The surface our binder covers is mostly helical, a stretch of leucine, phenylalanine and methionine side chains bordered by short loops and a few charged residues. It belongs to polyhydroxyalkanoic acid synthase from Pseudomonadota, possibly to just one domain.

The target sequence: MSRIEILHPHARRPEDVRRLVADIAAKLQERYGVASTADGDDAIRLSGTGIQGRIRMQPGQVQVVAELGLLFSAMKDLVEDEIRRVLREKLG

The starting nanobody: QVQLVESGGGLVQPGRSLRLSCAASGYTIGYSPLAWYRQAPGKQRELVASILGGDLTNYADSVKGRFTISRDNGKNTVYLQMNSLKPEDTAVYYCNVDDGEYWGQGTQVTVSS

Predicted structure:
Amino acid sequence: MSRIEILHPHARRPEDVRRLVADIAAKLQERYGVASTADGDDAIRLSGTGIQGRIRMQPGQVQVVAELGLLFSAMKDLVEDEIRRVLREKLG
Amino acid sequence: QVQLVESGGGLVQPGRSLRLSCAASGYTIGYSPLAWYRQAPGKQRELVASILGGDLTNYADSVKGRFTISRDNGKNTVYLQMNSLKPEDTAVYYCNVDDGEYWGQGTQVTVSS
């Protein structure tokens, strides 16, 4: 089991951030076969077999945490790199 | 009532190919983590290949470039194409679904002259 944590700073406006985070969640859902659900006003939970994640909107940044099961942990670096790429693509 | 049935194993000469199949019943494999493991006599079971989510694949170094994992959700089946087989690939190959939750009974692959 392993854990990914990414803090991604950005200069986006709060109303834009929600929309962009929803886009990020949709891309990750397609990539990793996870389902997304709202987690209060400031986060999205991502859940799938062998991978549990959360995207939290914080002042001036987005935090992504992922808990990886055995098979996803074997690909941890690839998963982390892909998440960082999606964050950069959407948030700058 | 989940069943995984591996097939396609056998005795082959070095350099030849085999394709293993793992058909699932009682479970829709969908985006579930899928893997092939193998266990040679006297050795621990090792991960050979995995396919996750939207076709993210990973391979053991010893099989990279020679083996390919794939799935066909229409047939509810996962495959392992094994090319350029070597004596070191001799093992019982196991299909695994749902990150270790469900296992097949295994299929023997023997690579020998």

Numbering runs sequentially along each chain, with no antibody scheme. Structures and outcomes here are computed rather than measured, with each change in binding read from a prediction model's score for the interface.

At the outset, the binder's P33, A35, L47 and L52 gather around the target's L71, while its L52, L56 and N58 meet the target's M75. We compare each candidate with the parent, the best design so far.

## Candidate 1: positions 31, 56 and 58

We begin with Y to F at position 31, L to M at 56 and N to G at 58, and the score is essentially unchanged. In CDR1, F31 adds the target's Y32 to its contact with G33. In CDR2, M56 leaves the target's R31 but reaches F72 and V79, while G58 nearly lets go of M75. Gains and losses may cancel, and we keep the parent.

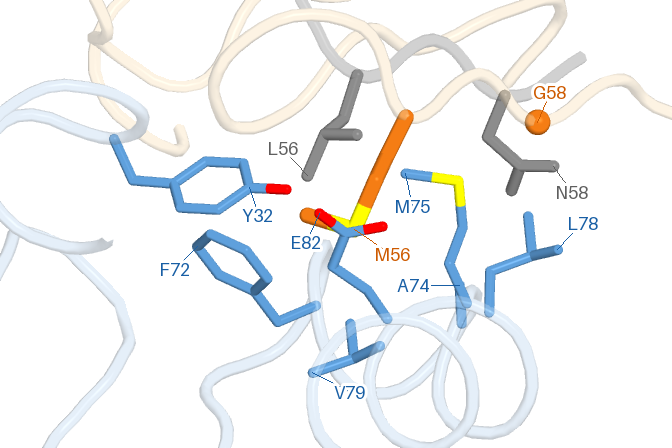
L to M at 56 and N to G at 58 near the target's Y32, F72, M75 and V79, with old side chains gray, new ones orange and target residues blue. Dashes in these pictures mark polar contacts in a single prediction; the description keeps to bonds found in a majority of the models.

## Candidate 2: position 54

G to W at position 54 is inferior by the score. The parent's CDR2 glycine makes a backbone-to-backbone hydrogen bond with the target's R31. With tryptophan, the model cannot place the binder reliably, perhaps because the ring is too bulky here.

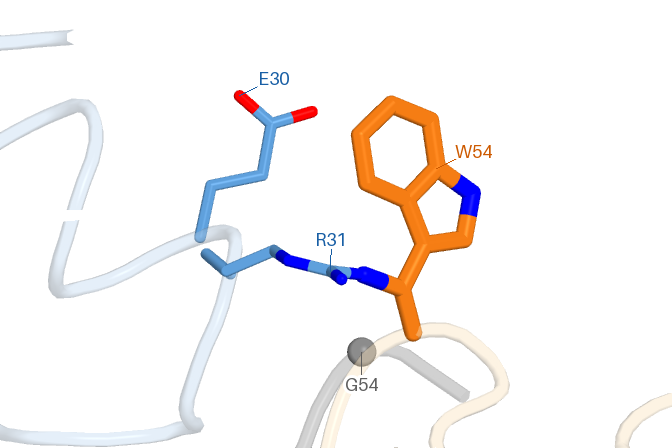
G to W at 54 beside the target's E30 and R31.

## Candidate 3: position 54

G to V at position 54 scores about level with the parent. Valine keeps the backbone bond and rests against the target's R31. The binder's D99 gains contact with L71, but its Y31 and A35 lose theirs with G33 and L71. The parent stays.

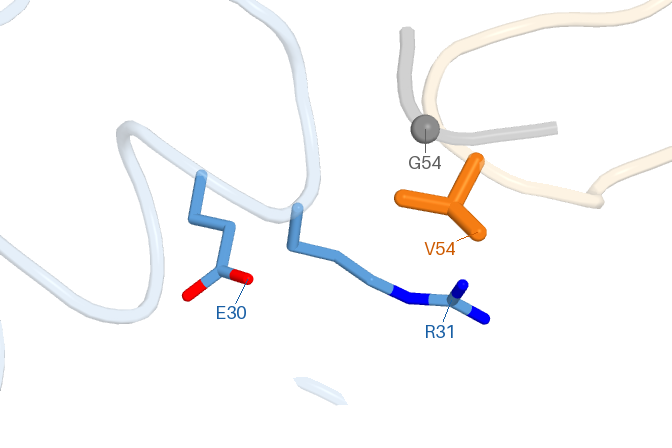
G to V at 54 beside the target's E30 and R31.

## Candidate 4: position 58

With N to K at position 58, the candidate is inferior by the score. Asparagine lies against the target's M75, whereas lysine yields no dependable pose. A long, charged side chain may suit that nonpolar neighbor poorly.

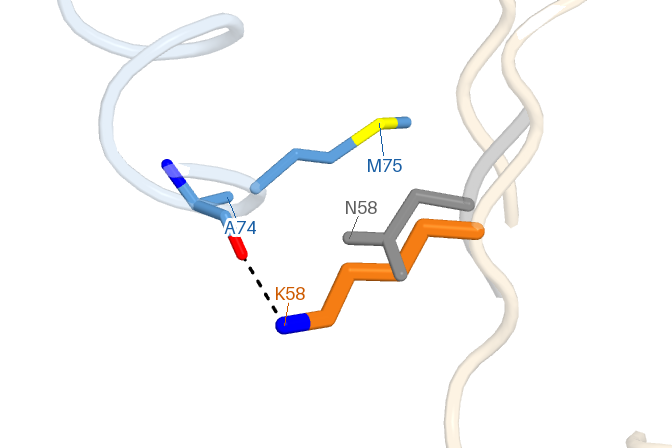
N to K at 58 near the target's A74 and M75.

## Candidate 5: position 98

D to L at position 98, in CDR3, scores as inferior. Aspartate touches and hydrogen-bonds to the target's T49. Leucine offers that hydroxyl no polar partner, which may be why the binder's placement becomes uncertain.

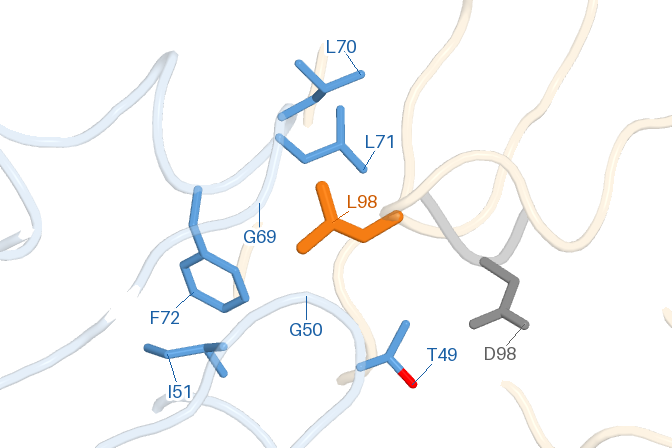
D to L at 98 near the target's T49, G50, L70 and L71.

## Candidate 6: position 58

Next is N to Y at position 58, inferior by the score. An aromatic ring can sit well against methionine, yet asparagine's contact with the target's M75 gives way to an unresolved pose. Taken with lysine, this suggests limited room.

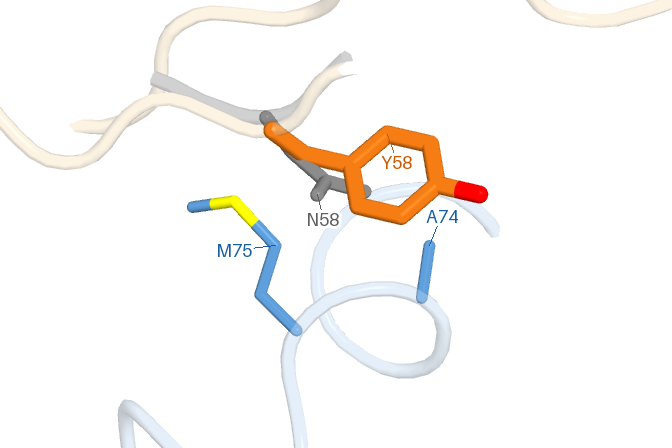
N to Y at 58 near the target's A74 and M75.

## Candidate 7: position 98

D to N at position 98 leaves the score about where it was. Asparagine still touches the target's T49, though without the hydrogen bond, and the binder's A35 loses L71. Polarity may matter more here than the charge or that particular bond. We keep aspartate.

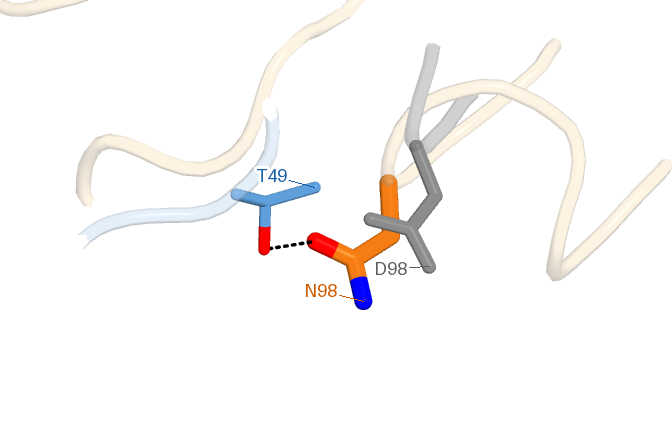
D to N at 98 beside the target's T49.

## Candidate 8: position 52

L to V at position 52, in CDR2, is far superior by the score. Valine meets the same target residues as leucine: L71, F72 and M75. What changes is around it, as the binder's P33 now reaches F72 and its S50 reaches L71. The shorter side chain plausibly lets the surfaces settle closer. This becomes the parent.

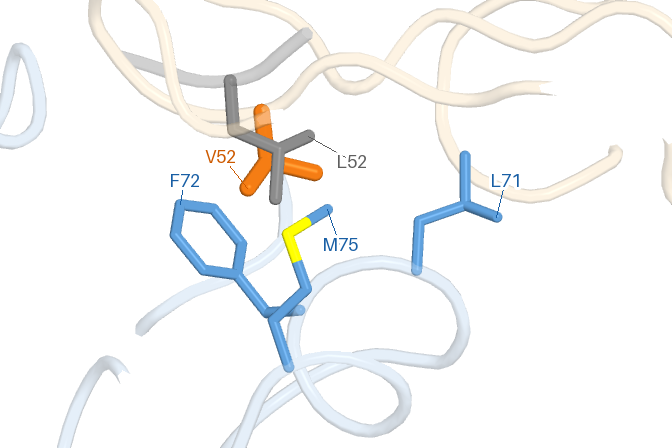
L to V at 52 with the target's L71, F72 and M75.

## Candidate 9: position 56

L to S at position 56 gives a far inferior score. Leucine sits against the target's Y32 and M75, and with serine no convincing complex emerges. A small polar group is probably a poor match for this greasy patch.

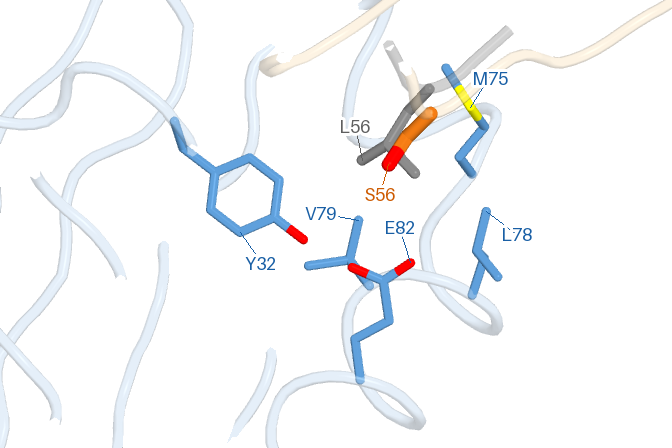
L to S at 56 near the target's Y32, M75, L78 and V79.

## Candidate 10: position 99

For D to Y at position 99, in CDR3, the score is far inferior. Aspartate touches the target's L70 and hydrogen-bonds to the backbone of L70 and L71, a natural role for a carboxylate near the start of a helix. Tyrosine likely cannot reproduce that arrangement, and the model finds no trustworthy pose.

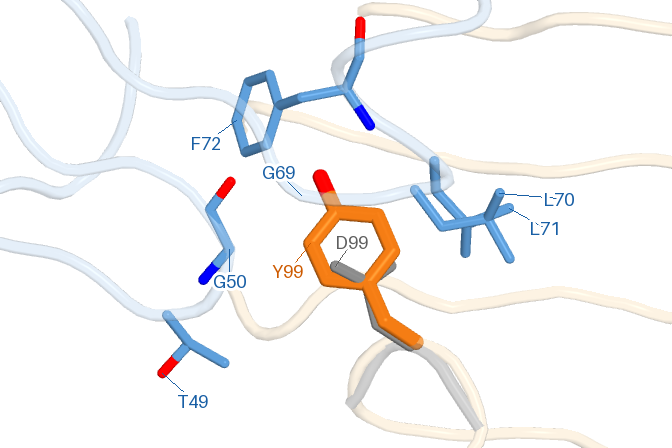
D to Y at 99, laid onto the earlier design's pose, near the target's G69, L70 and L71.

## Candidate 11: position 32

S to K at position 32, in CDR1, is inferior by the score. Serine rests against the target's T49, and lysine hydrogen-bonds to it instead. Meanwhile the binder's D98 loses its packing with T49, and D99 with L70. The new bond apparently does not repay those losses.

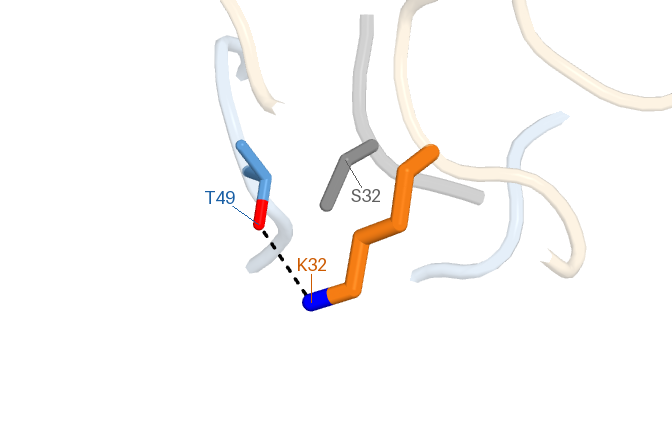
S to K at 32 beside the target's T49.

## Candidate 12: position 31

Y to F at position 31, this time alone, makes no real difference to the score. Tyrosine touches the target's Y32 and G33, and phenylalanine only G33. The hydroxyl seems to contribute little in this parent, which we keep.

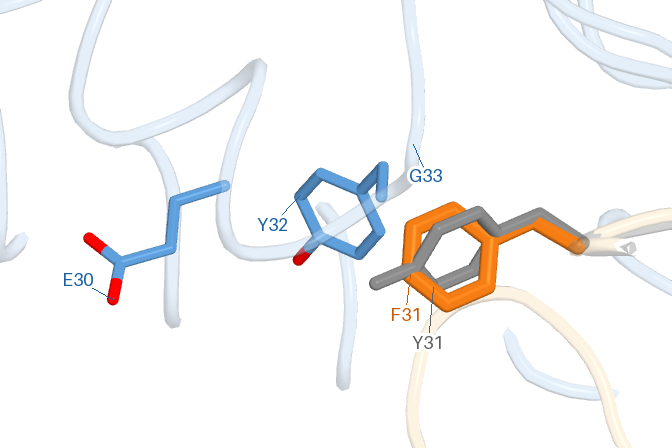
Y to F at 31 near the target's E30, Y32 and G33.

## Candidate 13: position 54

We return to G to V at position 54, and the candidate is superior by the score. Again valine preserves the backbone bond and adds side-chain contact with the target's R31, although the binder's P33 loses F72. The same substitution was neutral before V52 arrived, so its value seems to depend on how CDR2 is seated. We carry it forward.

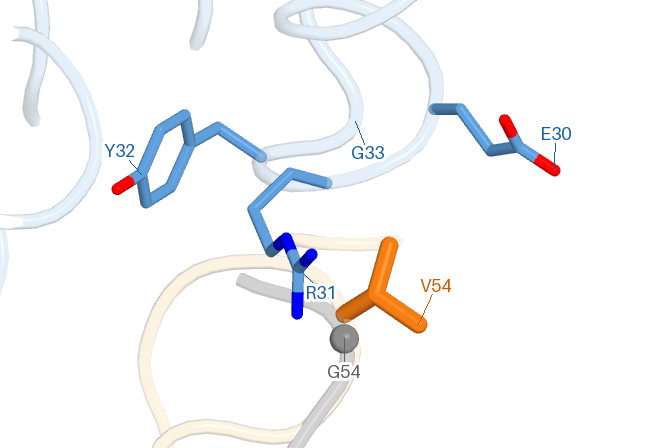
G to V at 54 near the target's E30, R31, Y32 and G33.

## Candidate 14: position 58

On its own, N to G at position 58 proves inferior by the score. Glycine only grazes the target's M75, and the binder's L56 loses Y32. Since larger residues also fared poorly, asparagine looks about the size this spot accommodates. Glycine's cost may have been masked in candidate 1.

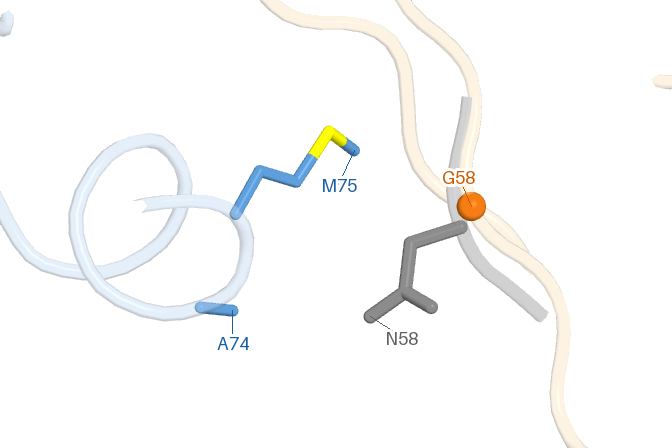
N to G at 58 near the target's A74 and M75.

## Candidate 15: positions 30, 34 and 56

Together, G to E at position 30, L to S at 34 and L to M at 56 are superior by the score. In CDR1, position 30 has no lasting target contact before or after, and 34 only brushes L71 either way. Flexible M56 keeps leucine's contacts with the target's Y32, M75 and L78 and adds V79.

Elsewhere, the binder's S32 leaves T49, while its Y31 now lies against the target's E30 and Y32 and hydrogen-bonds to the E30 backbone. We cannot credit any one substitution, and all three enter the parent.

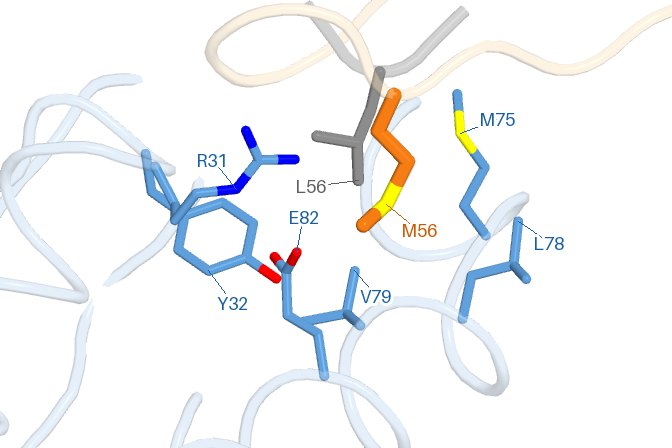
L to M at 56 among the target's Y32, M75, L78 and V79.

## Candidate 16: positions 56, 96 and 98

M to A at position 56, N to S at 96 and D to H at 98 together tie roughly with the parent. Alanine trades methionine's broad contact for a light touch on the target's M75 and L78. In CDR3, position 96 loses its faint contact with L71, while histidine meets T49 more fully than aspartate did. Histidine might compensate, or position 56 may need nonpolar character more than bulk. The parent stands.

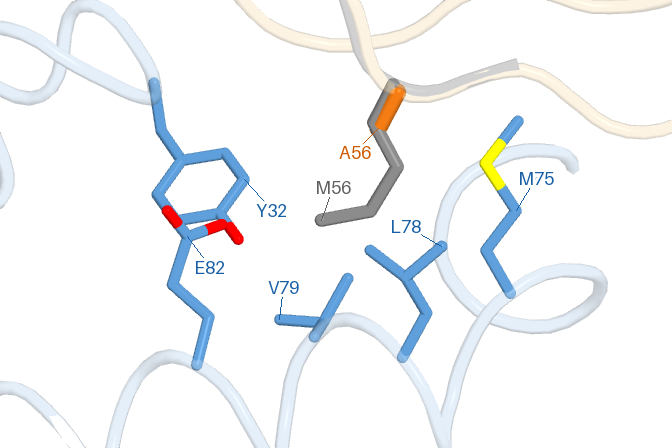
M to A at 56 near the target's Y32, M75, L78 and V79.

## What this target wants

The best design overall is candidate 15, far superior to the start by the score and with a confidently predicted interface. It carries E30, S34, V52, V54 and M56.

Its sequence: QVQLVESGGGLVQPGRSLRLSCAASGYTIEYSPSAWYRQAPGKQRELVASIVGVDMTNYADSVKGRFTISRDNGKNTVYLQMNSLKPEDTAVYYCNVDDGEYWGQGTQVTVSS

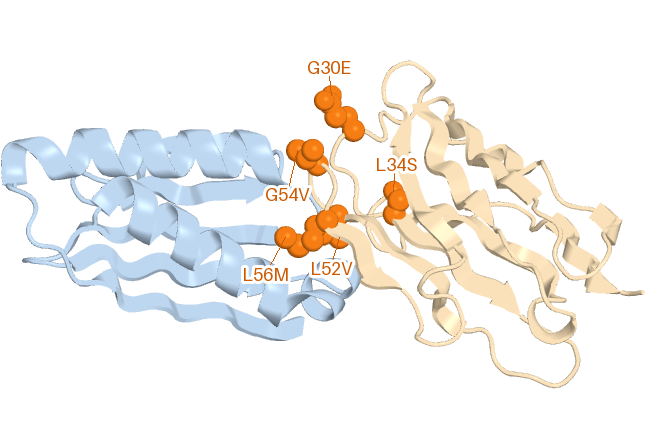
The whole final complex, with the target pale blue, the binder pale orange and side chains that differ from the start as orange spheres.

The predictions favor a close, nonpolar fit over the target's L71, F72 and M75. Compact valine at binder position 52 gives the clearest gain, with P33, A35 and S50 around it. Position 56 favors a nonpolar side chain, with methionine reaching Y32, M75, L78 and V79, and position 58 does best with asparagine against M75.

Polar contacts frame that core. The binder's D99 holds the backbone of L70 and L71, and position 98 tolerates polar residues beside T49. At the target's R31, the binder's V54 supplies a backbone bond and modest bulk, and D55 a salt bridge. An aromatic ring at binder position 31 covers the target's E30 through G33.

The predictions disfavor tryptophan at 54, serine at 56, tyrosine at 99, leucine at 98, lysine at 32, and either large side chains or glycine at 58.